Q: An isoleucine on the target sits ringed by nanobody side chains. The target is a TraR/DksA family transcriptional regulator from an unclassified Streptomyces.

Target sequence: MIMDSPHPEHPPHELSVQQARQWLAREREALQAQLADAERGDQWSESTLLATRTASAQELLTEIDQAAQRLEDGVFGTCERCEKDIPVERLEIRPYVRFCVSCQGLPA

Starting nanobody: EVQLVESGGGLVQTGDSLRLSCAASGSIISNSVSAWFRQAPGKQRELVARVIGGGITYYADFAKVRFTISRDTAKQTVYLQMSSLRPEDTAVYYCAVNYEGQDYWGQGTQVTVSS

The two are predicted to dock like this:
């Protein structure tokens, strides 16, 4: 089996501000639509399940809005703890990450 | 150590369908972001699709009509259903998961689409 080289054959993909803005906007819209569909179509007698899904969606919307604010402030993609750049592949997996791998999981 | 293992790749003809699977050796698919990337020879690795939250999906423009990402949390497996395959889809396909702030990557599975 041939494994990928740890040294890439070409430069890492760079994430532009416009690409990040579009990604965050698309995810916000999709989440808002799912939240609106859940509220409109809810026929459950138990408000706990609806409240849990709504709270989770609202938390994610908050994370998306905070990432969008970091983008407009010019600090998107920078670790909030050590200020080093977050690798673009990590941002491509999850654009809301606030920390690099080394700083993730440290106490606040 | 949790590992991701892709399978389902192979040699197919233009117009065929394939389903790629990415099995996690631990419970990392729930409450995570799961994604598929691909890298064609001589090209940069690119995002194909991502699934987050309660099933929210994102697709690259080339994938949004022909590909579907999904996951089965009971089996801890992420899927990529590919249809109407074209020679341009020839690449190594990689599974990636972000779970609790850690990134996990598979070793990749080769997909080759002949004309």
């Amino acid at each position: 089996m041939i494994m990928d080289s740890p040294h890439p054959e070409h430069p890492p993909h760079e994430l532009s501000v416009q690409q990040a803005r579009q990604w965050l906007a698309r995810e916000r819209e999709a989440l808002q639509a799912q939240l609106a569909d859940a509220e409109r179509g809810d026929q459950w007698s138990e408000s706990t399940l609806l409240a849990t899904r709504t709270a989770s969606a609202q938390e994610l919307l908050t994370e998306i809005d905070q990432a969008a604010q970091r983008l407009e402030d010019g600090v998107f993609g920078t670790c909030e703890r050590c200020e080093k750049d977050i690798p673009v592949e990590r941002l491509e997996i999850r654009p809301y990450v606030r920390f690099c791998v080394s700083c993730q999981g440290l106490p606040a | 150590e949790v590992q991701l293992v892709e399978s389902g790749g192979g040699l197919v003809q233009t117009g065929d369908s394939l389903r790629l699977s990415c099995a996690a050796s631990g419970s990392i698919i729930s409450n995570s972001v799961s994604a598929w990337f691909r890298q064609a020879p001589g090209k940069q690795r690119e995002l194909v699709a991502r699934v987050i939250g309660g099933g929210i999906t994102y697709y690259a423009d080339f994938a949004k009509v022909r590909f579907t990402i999904s996951r089965d949390t009971a089996k801890q497996t992420v899927y990529l259903q590919m249809s109407s395959l074209r020679p341009e889809d020839t690449a190594v396909y990689y599974c990636a998961v972000n779970y609790e702030g850690q990134d996990y990557w598979g070793q990749g599975t080769q997909v080759t689409v002949s004309s």

How do they meet?

A: That is target Ile93, surrounded by binder Val33, Phe37, Ala96, Asn98 and Trp105, with each chain numbered sequentially rather than by an antibody scheme. Binder Arg45, Arg50 and Asp103 form salt bridges with target Glu89, Glu27 and Arg90, respectively. All structures and outcomes here come from computational prediction, not from an assay.

Q: What does Y58E do in the binder's CDR2?

A: Predicted binding is essentially unchanged. Tyr58 only grazes target Arg26 and Glu27, and although the binder shifts, the glutamate likewise just brushes target Trp23 and Arg26, forming no salt bridge. The substitution is not kept.

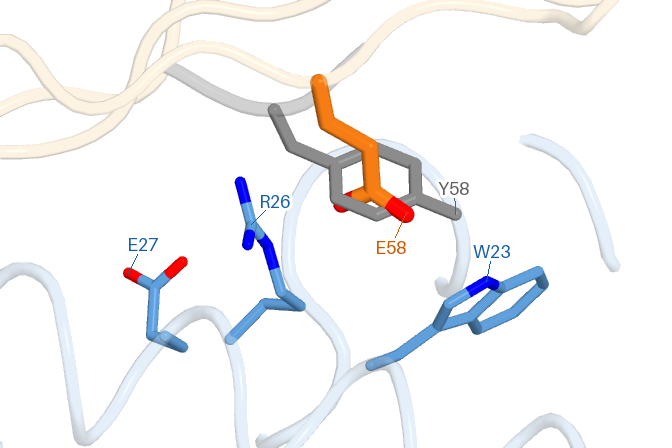
Y58E beside target Trp23, Arg26 and Glu27, with the old side chain gray, the new one orange and target residues blue. The close-ups each come from a single predicted structure, whose polar contacts are dashed; the text follows the consensus of the predictions, so the two can differ.

Q: And I56M, also in CDR2?

A: It scores level with the starting design, which stays. Ile56 rests against Leu31 and Gln34 on a target helix, and methionine keeps both contacts while adding Ala30. One sizable hydrophobic side chain seems able to replace another here.

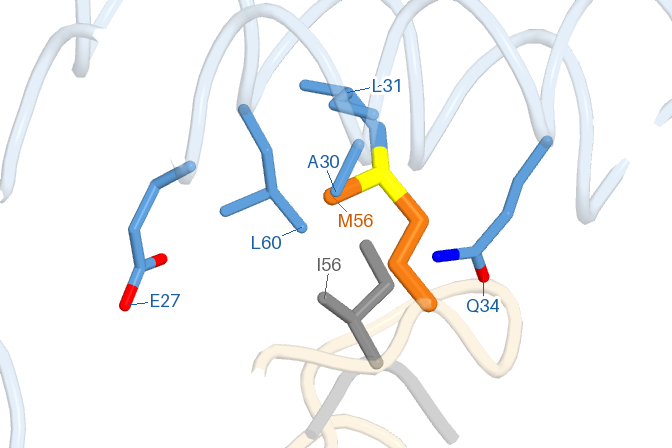
I56M beside target Ala30, Leu31 and Gln34.

Q: What about E100S+D103Y in CDR3?

A: Predicted binding is weaker. Binder Glu100 hardly reaches target Gln104, whereas Asp103 lies against target Ile93 and pairs with Arg90. The variant cannot be placed reliably. Losing the charge pair is a plausible cause, but the two substitutions are not separated.

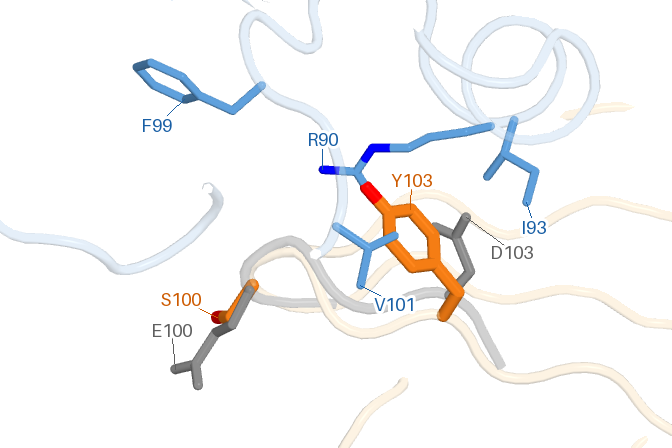
E100S+D103Y overlaid on the earlier pose, with target Arg90 and Ile93.

Q: How does G54Y+D103V fare?

A: This pair is computed to be unfavorable. Gly54 in CDR2 has no consistent target contact, while valine at binder position 103 cannot form a salt bridge with target Arg90. The new binding arrangement is uncertain, and the added tyrosine bulk could also contribute.

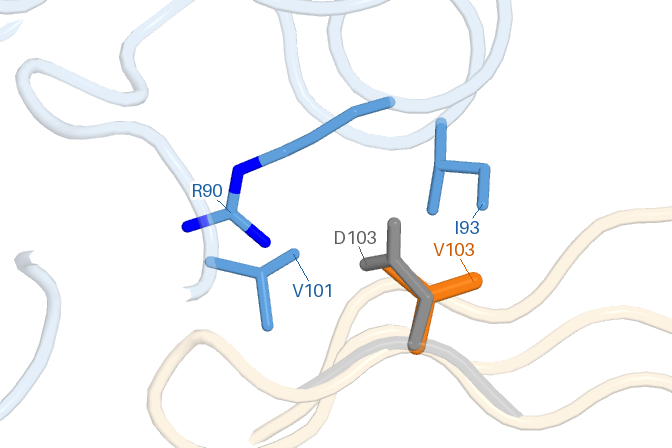
D103V overlaid on the earlier pose, with target Arg90, Ile93 and Val101.

Q: Back in CDR2, what does I56T give?

A: A poorer predicted binder, with no dependable placement. Threonine is smaller and more polar than isoleucine, so it probably covers target Leu31 and Gln34 less well.

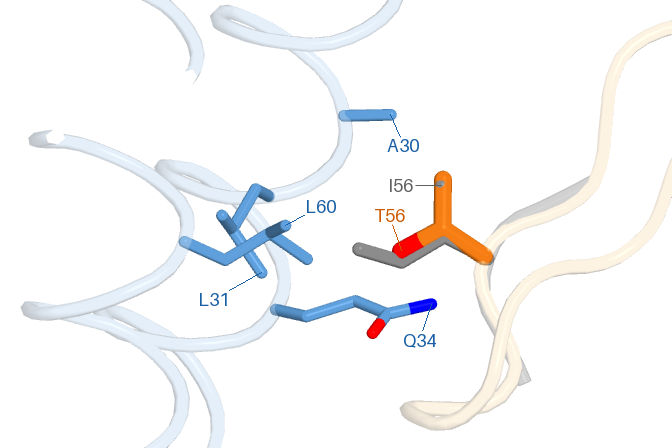
I56T overlaid on the earlier pose, with target Ala30, Leu31 and Gln34.

Q: And I56R?

A: It also scores below the starting design, and its contacts are unresolved. Arginine is long, like the tolerated methionine, but would bring a charge next to target Leu31. Hydrophobic character appears to matter more than reach.

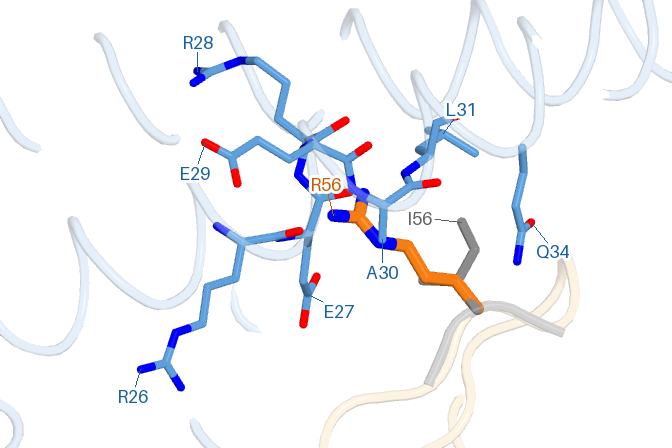
I56R overlaid on the earlier pose, with target Glu27, Ala30, Leu31 and Gln34.

Q: What happens with G53Q+Y58E, both in CDR2?

A: Predicted binding is improved, making this the best design so far. The binder shifts, and Glu58 now hydrogen-bonds to target Trp23 and forms a salt bridge with Arg26, packing against both. Gln53 brushes target Gln34 and Leu60, where glycine had no steady contact. Binder Leu47 gains target Trp23 and Glu92, while binder Asp103 and Trp105 lose Ile93. Since Y58E alone is neutral, the gain seems to need Gln53, perhaps to settle Glu58 against its partners.

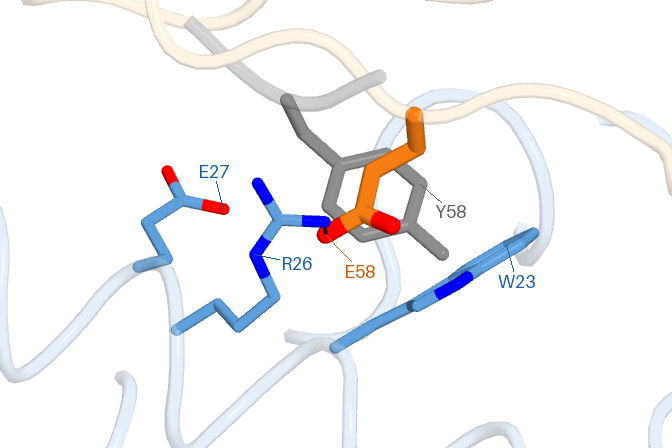
Y58E beside target Trp23, Arg26 and Glu27.

Q: On that new design, what does I56V+E58G do?

A: Predicted binding is reduced. Where Ile56 now touches target Ala30, valine meets Ala30, Leu31 and Gln34, but glycine gives up Glu58's bonds to target Trp23 and Arg26. The binder moves, and its Leu47 contacts disappear too. Those losses plausibly outweigh the valine's packing, though neither substitution is isolated.

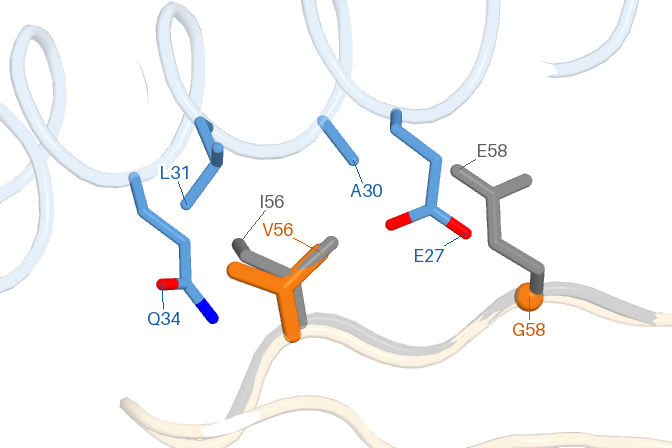
I56V+E58G with the old binder overlaid on the new pose, beside target Glu27, Ala30, Leu31 and Gln34.

Q: What about D103E in CDR3?

A: It is a far poorer predicted binder. Asp103 packs against target Arg90 and pairs with its charge, while the variant has no trustworthy placement. Glutamate keeps the charge and adds just one methylene, which suggests that this position needs the right length as well as an acid.

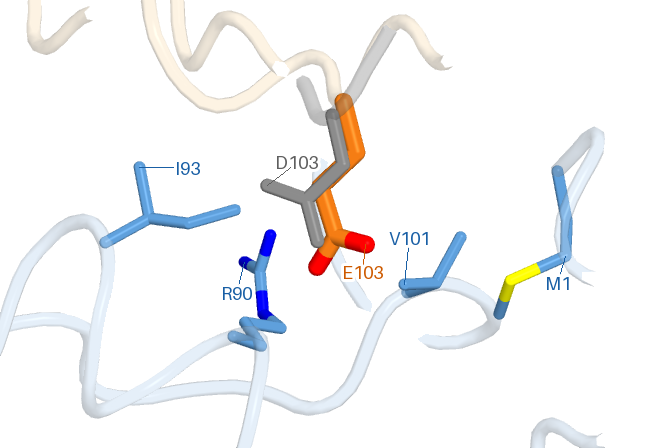
D103E overlaid on the earlier pose, with target Arg90, Ile93 and Val101.

Q: And R50N in CDR2?

A: Predicted binding is much weaker. Arg50 lies against target Trp23, pairs with Glu27 and hydrogen-bonds to the Ile93 backbone. The variant's contacts are uncertain, but a short, neutral asparagine is unlikely to do all those jobs.

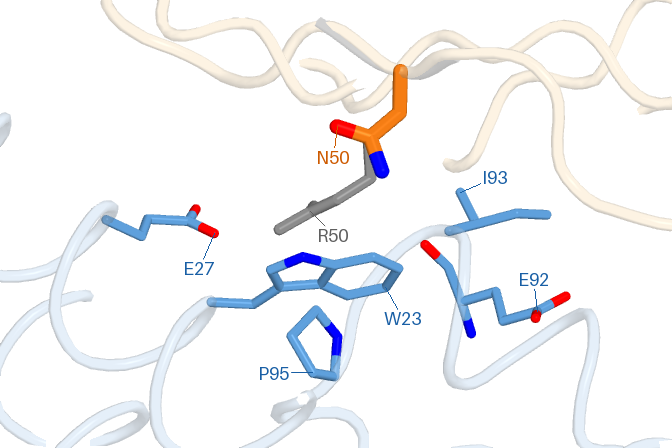
R50N overlaid on the earlier pose, with target Trp23, Glu27, Glu92, Ile93 and Pro95.

Q: How does A96Y+G101M in CDR3 turn out?

A: It scores far below the best design so far. Binder Ala96 sits against target Ile93, and the backbone of binder Gly101 hydrogen-bonds to target Arg90. No reliable arrangement emerges for the variant. Either larger side chain might crowd the interface, and replacing glycine could also distort the loop.

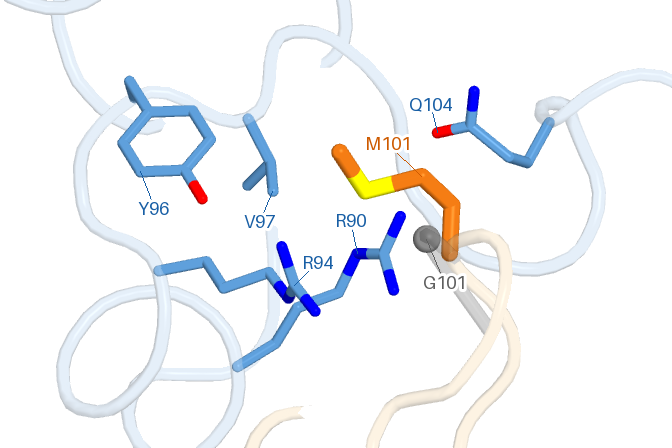
G101M beside target Arg90, Arg94, Val97 and Gln104.

Q: What comes of E58R+D103H?

A: The pair is computed to be strongly unfavorable. It removes the binder acids that pair with target Arg26 and Arg90, and Arg58 would face a like charge. The new contacts cannot be read with confidence, nor the loss divided between the substitutions.

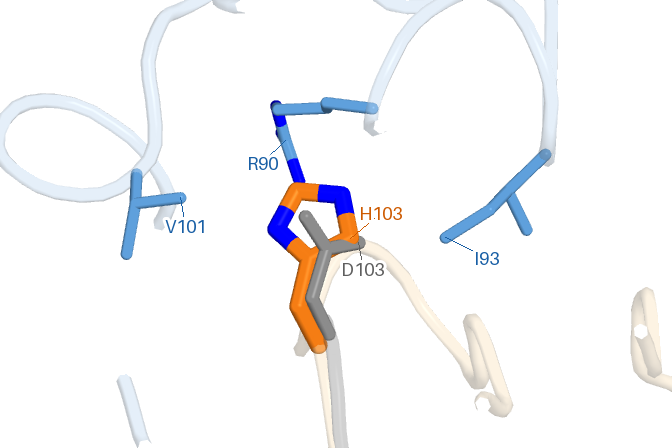
D103H overlaid on the earlier pose, with target Arg90, Ile93 and Val101.

Q: In CDR1, what does N31T+V33A do?

A: Predicted binding is stronger, and both substitutions are carried forward. Thr31 lightly touches target Arg94, whereas Asn31 had no steady partner. Val33 met target Ile93, and Ala33 meets both Ile93 and Arg94. Binder Gln102 also gains target Gln104. The loop may fit more closely, but this trial cannot credit either substitution alone.

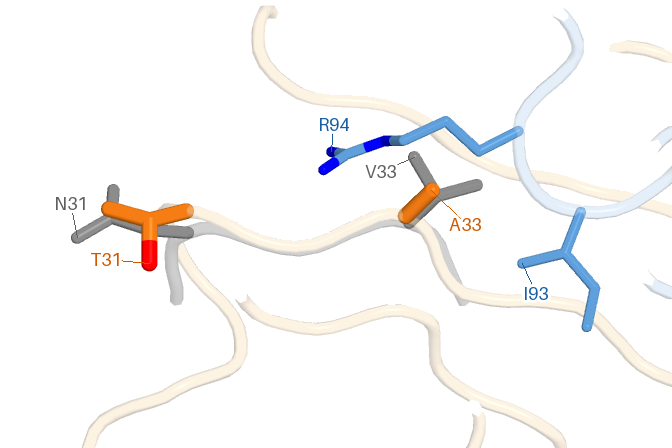
N31T+V33A beside target Ile93 and Arg94.

Q: And E100Q in CDR3?

A: It makes no appreciable difference to predicted binding, so Glu100 stays. Both side chains only skim target Gln104, which suggests that the charge matters little at this edge.

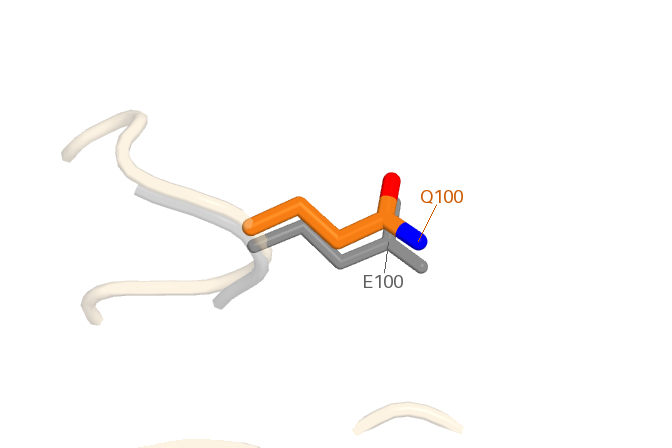
E100Q, with no target residue close enough to be drawn.

Q: What does I52N give in CDR2?

A: A far better predicted binder, which becomes the best design so far. Ile52 presses a nonpolar side chain against target Glu27, whereas asparagine hydrogen-bonds to target Glu27 and Tyr96. Binder Arg50 gains a hydrogen bond to that tyrosine and contact with target Pro95, and binder Ala35 reaches target Ile93. The amide probably completes a polar network that isoleucine cannot join.

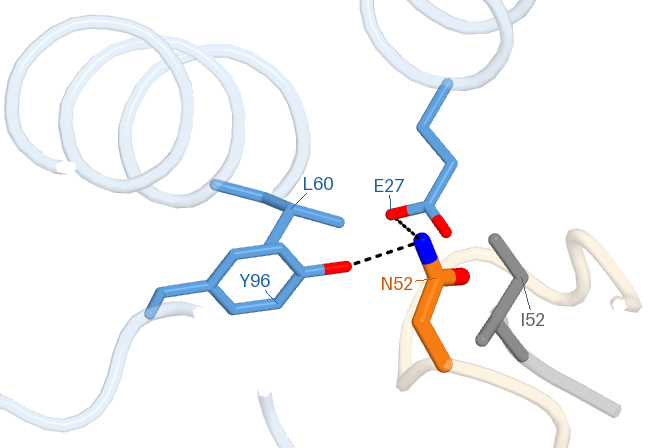
I52N beside target Glu27, Leu60 and Tyr96.

Q: What if A33V restores the original CDR1 residue?

A: Predicted binding is about the same, and Ala33 is retained. Valine keeps the contact with target Arg94, but neither it nor binder Ala35 packs against target Ile93. Alanine therefore seems dispensable, at least in this background.

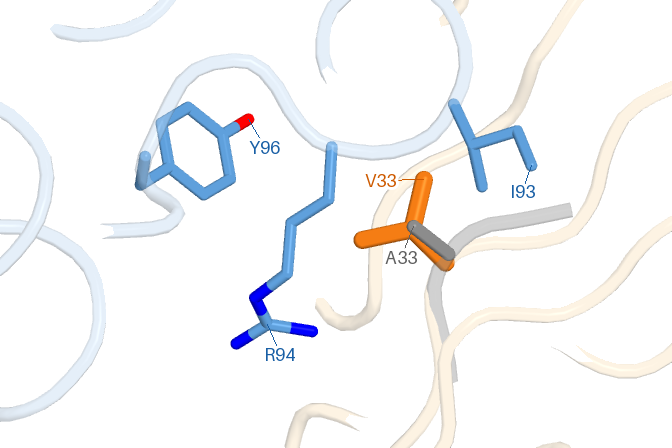
A33V beside target Ile93, Arg94 and Tyr96.

Q: And Q53G+D103Y?

A: Predicted binding is greatly reduced. By now binder Gln53 rests on target Leu60 and hydrogen-bonds to Arg94, while Asp103 still pairs with target Arg90. The variant has no clear placement. Glycine lacks the amide and tyrosine lacks the charge, so both may contribute.

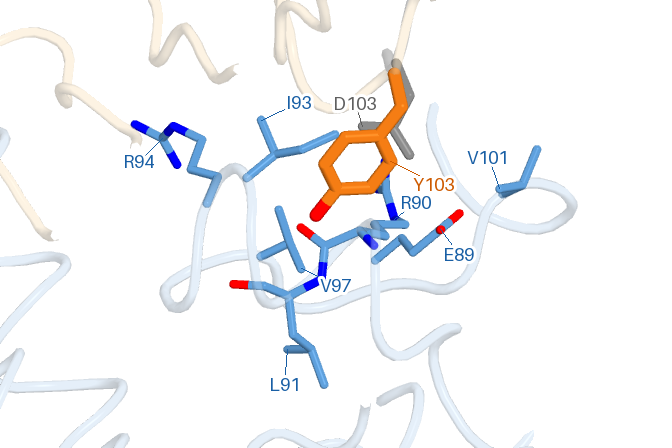
D103Y overlaid on the earlier pose, with target Glu89, Arg90, Ile93 and Arg94.

Q: Which design is best overall?

A: The one carrying N31T+V33A+I52N+G53Q+Y58E. It is a far better predicted binder than the start, with a confidently modelled interface.

Final sequence: EVQLVESGGGLVQTGDSLRLSCAASGSIISTSASAWFRQAPGKQRELVARVNQGGITEYADFAKVRFTISRDTAKQTVYLQMSSLRPEDTAVYYCAVNYEGQDYWGQGTQVTVSS

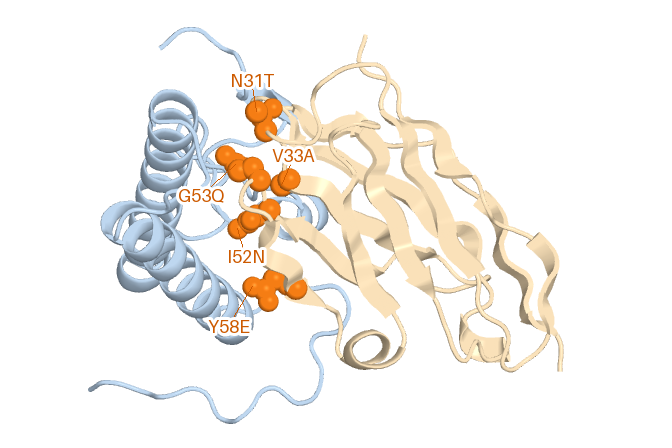
The whole final complex, with the target pale blue, the binder pale orange and side chains that differ from the start as orange spheres.

Q: What does this target want from a binder?

A: The predictions favor a nonpolar cradle around target Ile93, built from binder Phe37, Trp105 and alanines 33, 35 and 96, with valine acceptable at 33. Around it they favor complementary charges: binder Arg50 with target Glu27, Asp103 with target Arg90, and Glu58 with target Arg26. Glu58 helps only in company with Gln53 in these trials, and it ends up near the like charge of target Glu27. Binder Arg45 pairs with target Glu89 but is never varied.

In CDR2, they favor amides where the target offers hydrogen bonds, with Asn52 facing target Glu27 and Tyr96, and Gln53 facing target Arg94. Binder position 56, beside target Leu31, suits isoleucine or methionine.

They argue against polar or charged residues at binder position 56, a short neutral replacement for Arg50, and bulk added at 96 and 101 together. Above all, they favor leaving Asp103 in place, since every variant that replaces it is a poorer predicted binder, even the one with glutamate.